Side-chain replacements in an antibody against a YwbE family protein

Our target was a YwbE family protein from Desulfocurvibacter africanus, with this sequence: MQEHLKPNRCYSKPTKDMNVAFDNRKRDDCKPGRRVQIVLKQDQRTGRTVAGIIGQVLTSSPYHSRGIKVRLTDGRVGRVAHFEEDDAAKNHSS

We started from this antibody Fv, its heavy and light chains each numbered sequentially: VH: EVQLQQPGPVLVKPGPSVKISCKASGFSITEYVMHWVKQSHGKSLEWIGLVFPANGVTYYNQQFKGKATLTVDTSSSTAYMDLNSLTSEDSAVYYCTRVHDDNSALDVWGTGTTVTVSS VL: QIVLTQSPALMAASPGEKVTITCSVSSSSKSIRIHWYQQKSETSPKPWIYGASNLASGVPVRFSGSGSGTSYSLTISSMEAEDAATYYCQQSLDVYRTFGGGTKLEIK

The two are predicted to dock like this:
């Protein structure tokens, strides 16, 4: 479900080199190696997150409204809530 | 019963490679992360790396990049570690281990394989 | 990067004594998890304490773990002969795993 991946949403010209924000609900954005915050099953009521690196994607469908389920490299399992690379990409101007 | 079975002691010459197996039983290895650990001469434990059997993703301790290669054959439920270019410094006990999926501890350890490299 | 320093490296205790083994971590992070393993001569390590304070299955209740930040400990309230072993702390942060140098605990 790739609705609008073209840029030009947040910035005027030039939009070159602007990174598109990652979407925690899209399986294709949850690639191994990306640093994320996830909600563990035990934290679903509070929404508390823990930081880690995606090692394996567990959600099979291309989209999940509550976030893609992943296994971190430390072994823990939860749904992606936020990509820390999005903040780094916004802060890097060159 | 959850087990990780490794071969017994091996004696090898310097230079070639050795491939150590780690056969999982009692659980599905594609539901876990597998690690390898070196124990040198009695005491020191060193993390070698990890593999995700489900997708083949690996991470290595920088000290073991180029020395160790981690692979998995999911059809036989077996993880492998290949050590190349053997020297006497590779003589150690090697363990495979499984990461607990809730608490992150190394919860199941293989039986260990003693590798002795001698000329 | 992260260094775990265990103290003491070697100790002995008589039956019934309280034993405390420490593990110092070179830098703190809220994401660090500290685990302990027991290893007896010529056997594989066994999970013993996970997440600083939780006993692994089958571990006697005389064992406990505590700590936070850069300082962690494993305690045996009353030493028994079967507790003689080497104890390792280990950190799990993101990808890497680091072990402490071990504490060899002997029975007097």
């Amino acid at each position: 479900m790739q609705e609008h991946l073209k840029p030009n949403r947040c910035y005027s010209k030039p939009t070159k080199d602007m990174n598109v924000a990652f979407d925690n609900r899209k399986r294709d954005d949850c690639k191994p190696g990306r640093r994320v915050q996830i909600v563990l099953k035990q934290d679903q009521r509070t929404g508390r997150t823990v930081a880690g690196i995606i090692g394996q994607v567990l959600t099979s469908s291309p989209y999940h409204s509550r976030g893609i389920k992943v296994r971190l490299t430390d072994g823990r399992v939860g749904r992606v809530a936020h990509f820390e690379e999005d903040d780094a990409a916004k802060n890097h101007s060159s | 019963e959850v087990q990780l079975q490794q071969p017994g002691p091996v004696l090898v010459k310097p230079g070639p490679s050795v491939k150590i197996s780690c056969k999982a039983s009692g659980f599905s290895i594609t539901e876990y992360v597998m690690h390898w650990v070196k124990q040198s001469h009695g005491k020191s434990l060193e993390w070698i790396g990890l593999v995700f059997p489900a997708n083949g993703v690996t991470y290595y301790n920088q000290q073991f990049k180029g020395k160790a290669t981690l692979t998995v054959d999911t059809s036989s439920s077996t993880a492998y570690m290949d050590l190349n270019s053997l020297t006497s410094e590779d003589s150690a006990v090697y363990y495979c281990t499984r990461v607990h999926d809730d608490n992150s501890a190394l919860d199941v350890w293989g039986t260990g394989t003693t590798v002795t490299v001698s000329s | 990067q992260i260094v775990l320093t265990q103290s003491p490296a070697l100790m002995a205790a008589s039956p019934g004594e309280k034993v405390t083994i420490t593990c110092s971590v070179s830098s703190s992070s809220k994401s660090i998890r500290i685990h302990w393993y027991q290893q007896k001569s010529e056997t594989s390590p066994k999970p013993w304490i996970y997440g600083a304070s939780n006993l692994a299955s089958g571990v006697p209740v005389r064992f406990s773990g505590s700590g936070s930040g850069t300082s962690y400990s494993l305690t045996i309230s009353s030493m028994e002969a079967e507790d003689a072993a080497t104890y390792y702390c280990q950190q799990s942060l993101d990808v890497y795993r680091t072990f402490g140098g071990g504490t060899k605990l002997e029975i007097k």

Every structure and binding effect you will hear about was predicted, and none was measured.

The first variant was heavy Ser104Gly, and assuming the antibody acquired it, the complex was predicted to be less stable. In CDR-H3 of the starting design, our initial parent, the serine lay against the target's loop residue Asp74 and hydrogen-bonded to its backbone. Glycine only brushed target Asp74 and Arg76, so the missing hydroxyl probably explained the loss. We kept the serine.

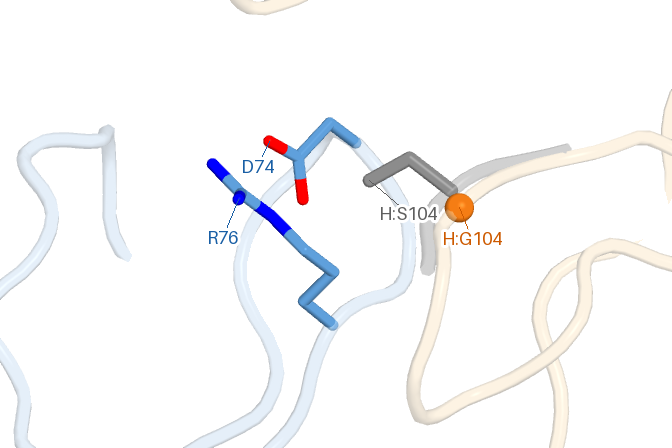
Heavy Ser104Gly by target Asp74 and Arg76, with the old side chain in gray, the new in orange and the target's residues in blue. Each close-up shows one of several predicted models, with close polar atoms joined by dashes; the discussion ignores those that don't recur across predictions.

Next came heavy Asp101Glu with light Val95Thr, and this variant's predicted affinity seemed higher than the parent's. In CDR-H3, the aspartate had hardly reached the target, whereas the longer glutamate rested on the target's strand residue Val77 and formed a backbone-to-backbone hydrogen bond with it. In CDR-L3, threonine preserved valine's branched shape and its contact with target Thr73, and added a hydrogen bond there. Either could have helped. Although heavy Ser104 lost its hydrogen bond, and light Asp94 lost a backbone one to target Thr73, this variant became the parent.

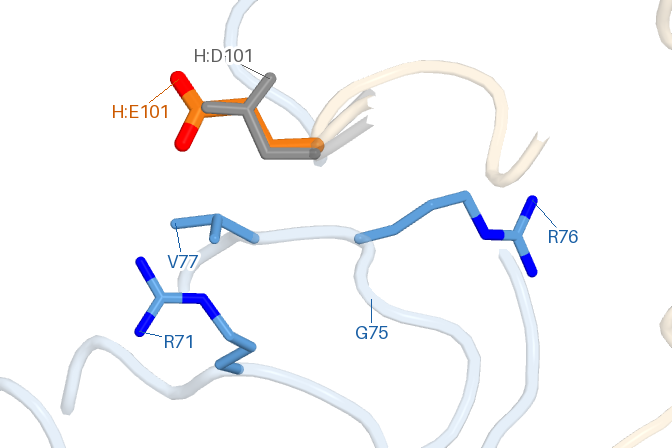
Heavy Asp101Glu with target Arg71, Gly75, Arg76 and Val77.

For binding to the target, heavy Val99Ala was computed to be beneficial. The CDR-H3 valine had pressed on target Gly75. Alanine only grazed it, but heavy Val33 in CDR-H1 now made contact there. Glycine allows a close approach, and removing bulk may have let the neighboring loop settle in. We carried the alanine forward.

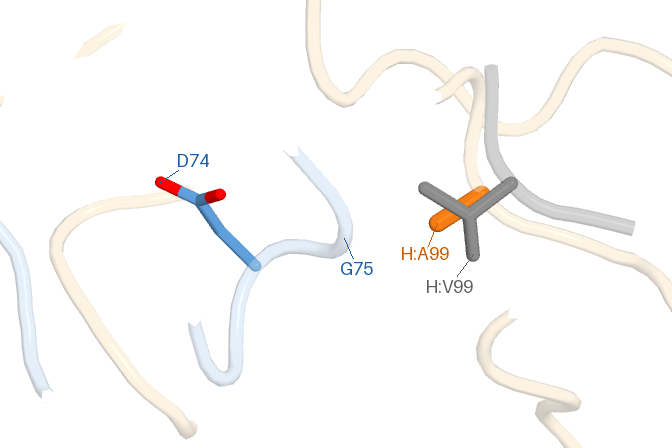
Heavy Val99Ala beside target Asp74 and Gly75.

With heavy His100Asp, one position along, the modelled complex was about as stable as before. Histidine and aspartate both stayed at the fringe of target Gly75 and Arg76, and the new negative charge formed no salt bridge. The parent stood.

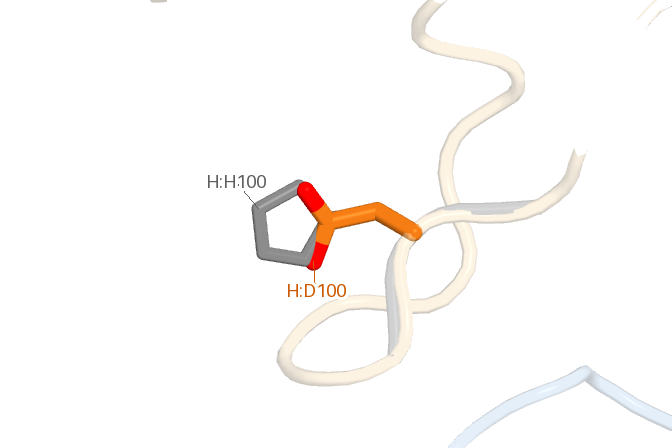
Heavy His100Asp, with no target residue close enough to draw.

The heavy Ser104Asp variant appeared to have lower predicted affinity than the parent. Serine by now sat against both target Asp74 and Arg76. Aspartate gained a salt bridge to the arginine, and light Arg33 also came against that residue, but the new carboxylate lay close to the like charge of Asp74. Repulsion or crowding may have outweighed the bridge, and we dropped the replacement.

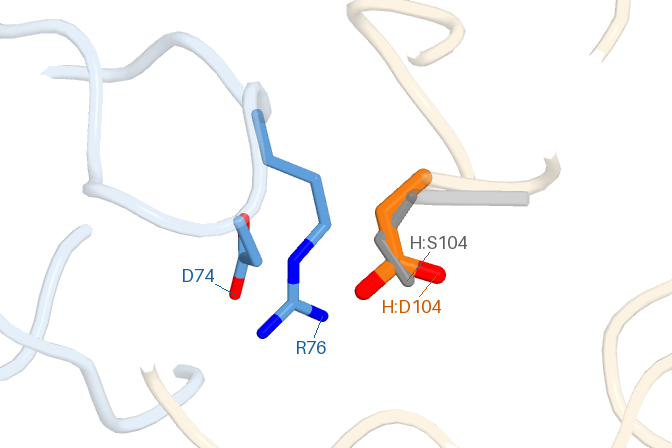
Heavy Ser104Asp with target Asp74 and Arg76.

Light Tyr96Ser, in CDR-L3, was predicted to be roughly neutral for binding. Neither residue made steady contact with the target, which probably explained why so large a ring could go. Heavy Leu50 picked up a contact with target Thr73, to no evident benefit, and the parent was unchanged.

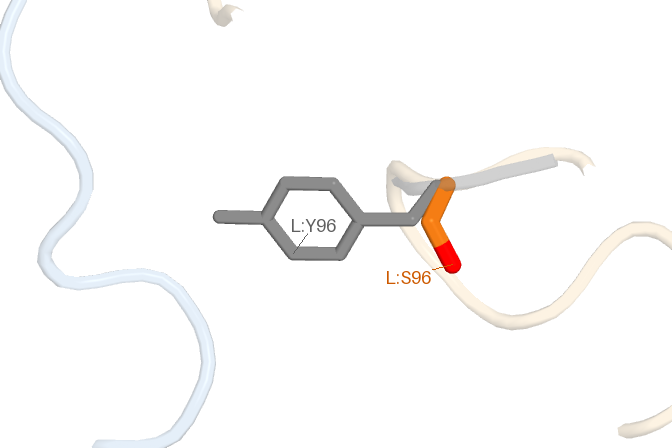
Light Tyr96Ser, with no target residue within drawing range.

Given heavy Glu31Asp, Val57Ile and His100Asn together, the complex was expected to be more stable. Position 31 in CDR-H1 kept its backbone hydrogen bond to target Arg71, and position 100 remained peripheral. The visible change was in CDR-H2. Where valine had made no lasting contact, isoleucine reached target Pro32, and nearby heavy Ala54 came against target Gln56. An extra carbon meeting a nonpolar proline ring was a plausible source of the gain, though it was not tested alone. All three replacements entered the parent.

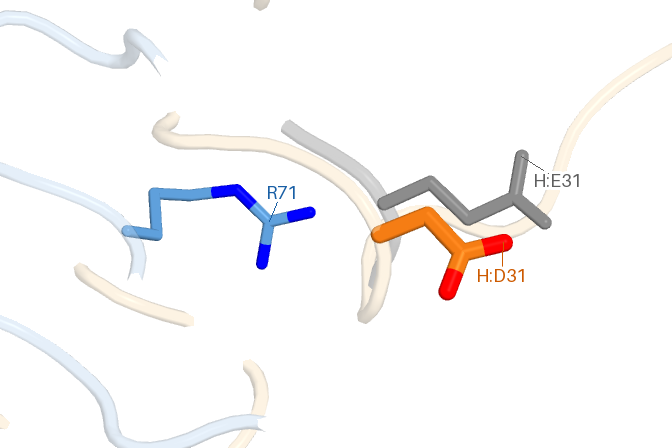
Heavy Glu31Asp next to target Arg71.

For heavy Tyr32Trp with heavy Asn55Gln, the computed affinity looked lower than the parent's. Either ring at position 32 only skimmed target Arg71. In CDR-H2, Asn55 had hydrogen-bonded to the backbone of target Gly55, while the longer glutamine gave up that bond and leaned on target Gln56. Heavy Phe52, Ala54 and Ile57 also lost their respective contacts with target Leu72, Gln56 and Pro32. That suggested asparagine helped seat the loop, though the tryptophan could have contributed to the loss. We kept neither.

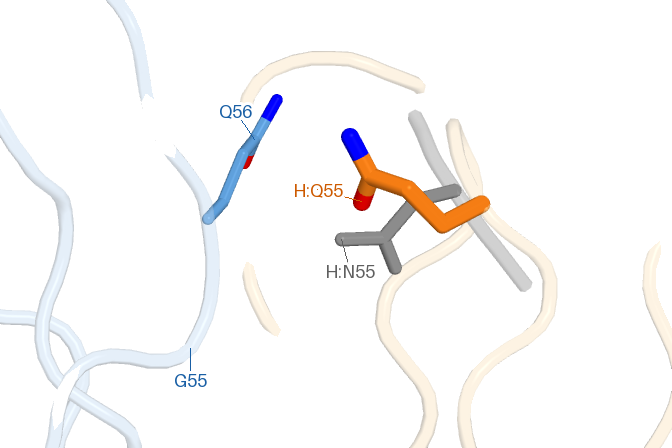
Heavy Asn55Gln with target Gly55 and Gln56.

The combination of heavy Asp31Glu, Asn55Asp and Asp102Val was predicted to be detrimental to binding. Position 31 held its backbone bond, and position 102 in CDR-H3 stayed at the edge of target Leu40, Gln42 and Arg76. Aspartate at 55, however, had no steady contact, and the same neighboring CDR-H2 contacts vanished again. Aspartate matches asparagine in length but lacks its hydrogen-bond donor, so both reach and donation may have mattered here. The parent remained.

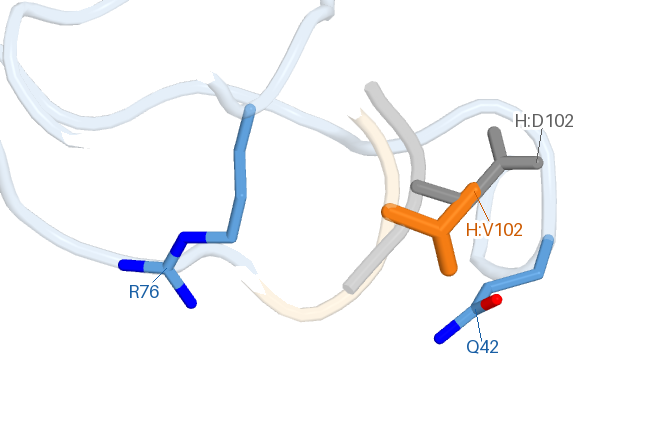
Heavy Asp102Val near target Gln42 and Arg76.

Assuming the antibody took on heavy Tyr32Asp and Ser104Val, the modelled complex was far less stable. Position 32 lost its faint contact with target Arg71, valine at 104 lay against target Gly75 and Arg76 instead of Asp74 and Arg76, and the whole pose shifted. Light Arg33 gained a salt bridge to target Asp74, but heavy Glu101 lost its backbone bond to target Val77, and heavy Val33 and Phe52 slipped off target Gly75 and Leu72. A branched residue may have crowded the site, or the tyrosine may have supported its own loop. We discarded both replacements.

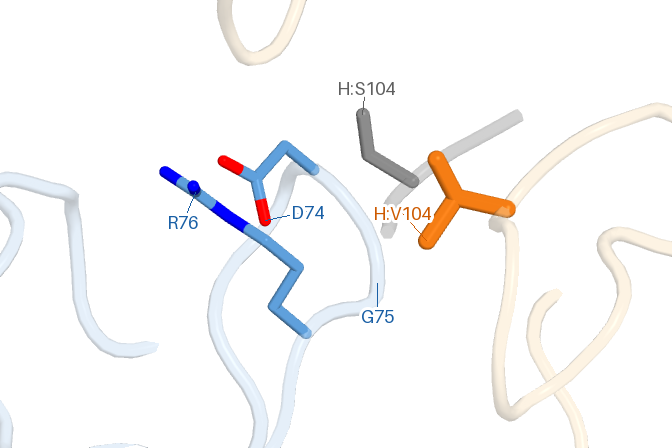
Heavy Ser104Val with target Asp74, Gly75 and Arg76.

The variant with heavy Ile57Phe and Asn100Arg seemed, by prediction, to have less affinity than the parent. Phenylalanine met target Pro32 as isoleucine had, and arginine stayed marginal to target Gly75 and Arg76, so the contacts did not explain the result. An awkward ring or a positive charge near Arg76 might have been responsible. Neither was retained.

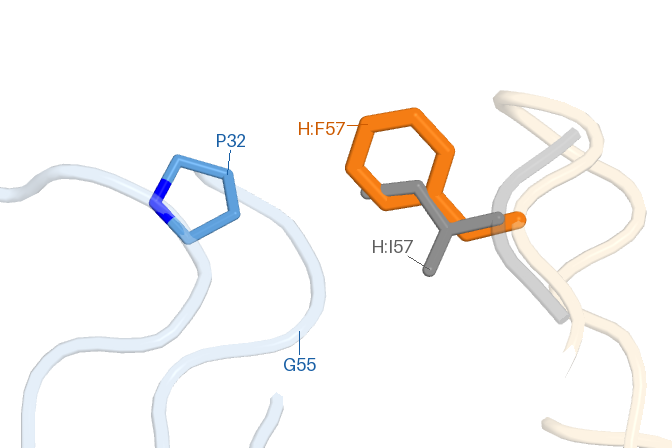
Heavy Ile57Phe by target Pro32 and Gly55.

For binding, light Arg97His was computed to be about neutral. This CDR-L3 arginine had hydrogen-bonded to the backbone of target Asp74, whereas histidine simply rested against that residue. Light Thr95 lost its hydrogen bond to target Thr73 but touched target Ile53, and light Asp94 regained its backbone bond to Thr73. These exchanges may have cancelled out, and we stayed with arginine.

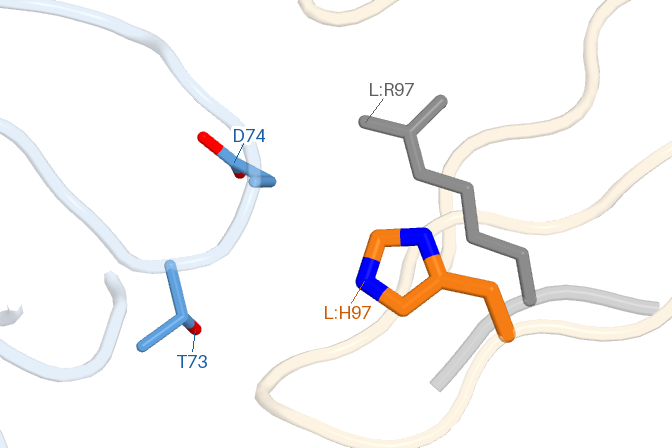
Light Arg97His beside target Thr73 and Asp74.

With heavy Ser104Gly and light Ser31Asn, the complex was expected to be about as stable as the parent's. Glycine again drew back from target Asp74 and Arg76, while position 31 in CDR-L1 remained just within reach of target Ala51. Light Arg33 gained contact with target Arg76, and heavy Val33 lost target Gly75. Why had glycine carried a predicted cost earlier? Perhaps because serine then had a hydrogen bond to lose, although compensation by the asparagine could not be excluded. The parent stayed.

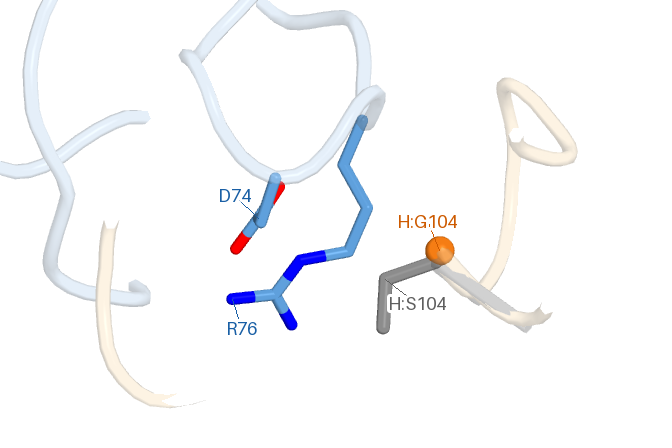
Heavy Ser104Gly near target Asp74 and Arg76.

Taken alone, heavy Asp31Glu gave a predicted affinity seemingly the same as the parent's, and we kept the aspartate. The bond to target Arg71 persisted, as one would expect of a backbone interaction. This suggested that the earlier gain had come from heavy position 57 or 100, and the loss in the Asn55Asp variant from heavy position 55 or 102.

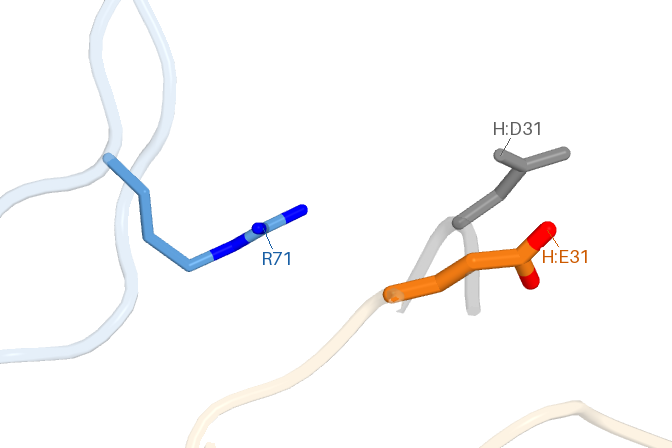
Heavy Asp31Glu alongside target Arg71.

Heavy Asp102Glu, light Ser31Thr and light Asp94Asn were together predicted to be about neutral for binding. The first two positions stayed at the margins. In CDR-L3, Asp94 had formed a salt bridge with target Arg35 and lain against target Ile53, and the uncharged asparagine lost the bridge and most of that contact. An exposed ion pair may add little in water, or the other replacements may have compensated. None was adopted.

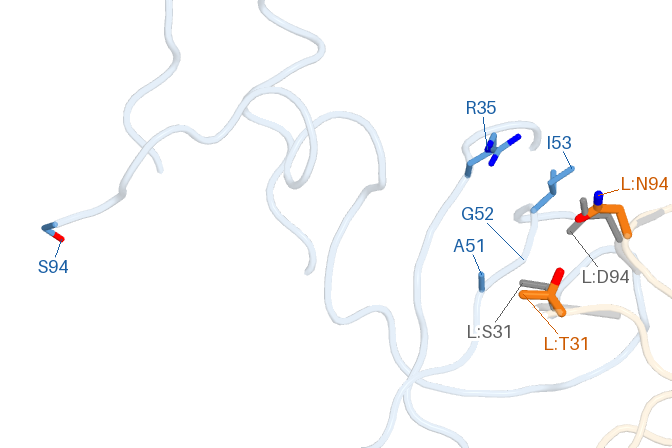
Light Asp94Asn and Ser31Thr with target Arg35, Ala51, Gly52, Ile53 and Ser94.

If the antibody acquired light Ser92Glu, the modelled complex was about as stable as before. The CDR-L3 serine had no regular target contact, and glutamate brought a like charge near target Asp74. Light Arg33 came against target Arg76, while heavy Glu101 ceased to rest on target Val77. Any repulsion was apparently mild or offset, and we kept the serine.

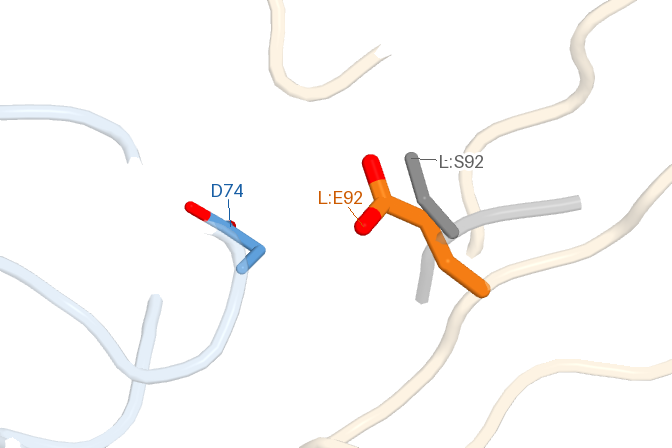
Light Ser92Glu near target Asp74.

The variant carrying heavy Ala54Pro, light Ser31Trp and light Asp94Glu appeared to match the parent in computed affinity. Proline kept alanine's contact with target Gln56, and glutamate kept aspartate's salt bridge to target Arg35 and contact with Ile53. Tryptophan spread across target Gln37, Thr49, Val50 and Ala51, where serine had scarcely touched the surface. The broader footprint brought no net predicted gain, for reasons the contacts did not reveal, and the parent stood.

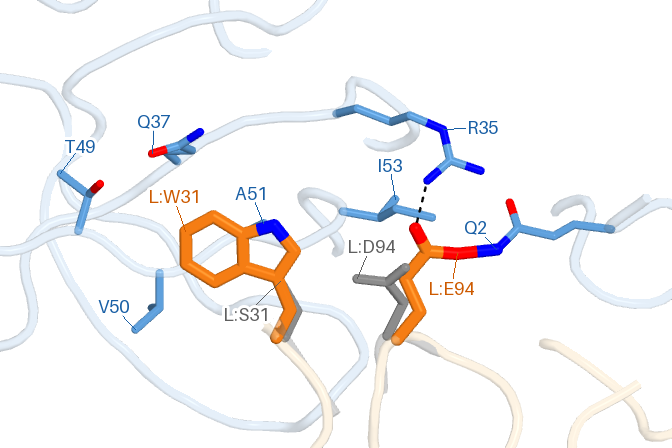
Light Asp94Glu and Ser31Trp with target Gln2, Arg35, Gln37, Thr49, Val50, Ala51 and Ile53.

For binding to the target, heavy Tyr59Phe with heavy Ser104Lys and light Tyr96Arg was predicted to be detrimental. Either ring at heavy 59, in CDR-H2, lay on target Thr73, and light 96 still made no steady contact. Heavy Leu50 reached target Thr73, while light Asp94 left target Ile53. Lysine at 104 mirrored the earlier aspartate, bridging to target Asp74 but approaching the like charge of Arg76. Either charge thus met an unfavorable neighbor, a plausible though unisolated cause here. We did not keep this variant.

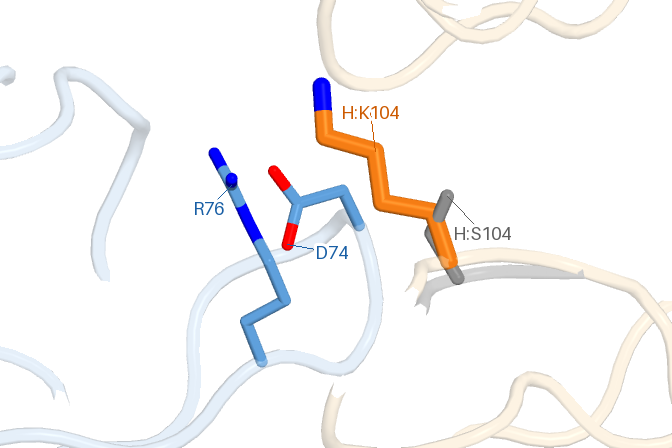
Heavy Ser104Lys with target Asp74 and Arg76.

The best design overall therefore carried heavy Glu31Asp, Val57Ile, Val99Ala, His100Asn and Asp101Glu, along with light Val95Thr. Its predicted binding was far better than that of the starting design, and its interface was modelled with confidence.

Its sequences were: VH: EVQLQQPGPVLVKPGPSVKISCKASGFSITDYVMHWVKQSHGKSLEWIGLVFPANGITYYNQQFKGKATLTVDTSSSTAYMDLNSLTSEDSAVYYCTRANEDNSALDVWGTGTTVTVSS VL: QIVLTQSPALMAASPGEKVTITCSVSSSSKSIRIHWYQQKSETSPKPWIYGASNLASGVPVRFSGSGSGTSYSLTISSMEAEDAATYYCQQSLDTYRTFGGGTKLEIK

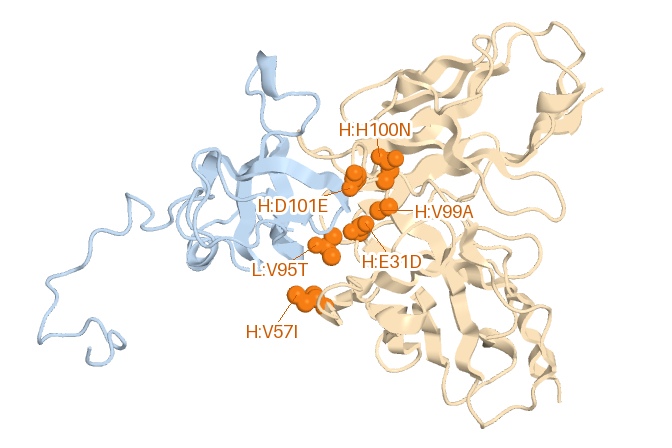
The whole final complex, with the target in pale blue, the antibody in pale orange and the side chains that differ from the start as orange spheres.

So what did this target want from a binder? The predictions favored a close fit around its stretch from Arg71 to Val77. Heavy Asp31 bonded to target Arg71 through the backbone, with glutamate serving equally well, and heavy Val33 covered target Arg71 and Gly75. Heavy Glu101 supplied a long acidic side chain, which in the final model formed a salt bridge with target Arg71 while its backbone paired with Val77. Target Thr73 was met by the rings of heavy Phe52 and Tyr59 and by the small, polar light Thr95. Beside that stretch, the predictions favored asparagine at heavy 55 for the backbone of target Gly55, and a branched aliphatic isoleucine at heavy 57 for target Pro32.

They also favored small side chains where the surfaces came close: alanine at heavy 99, the only gain traced to a single replacement, and uncharged serine at heavy 104, by target Asp74 and Arg76. Light Asp94 and Arg97 made polar contacts with target Arg35 and Asp74 but appeared replaceable.

The things to avoid, by these predictions, were charge or bulk at heavy 104 and a longer or acidic residue at heavy 55, with some caution also about changing heavy Tyr32, though most of that evidence came from combined replacements. A new salt bridge or a wider footprint did not, in itself, ensure better predicted binding.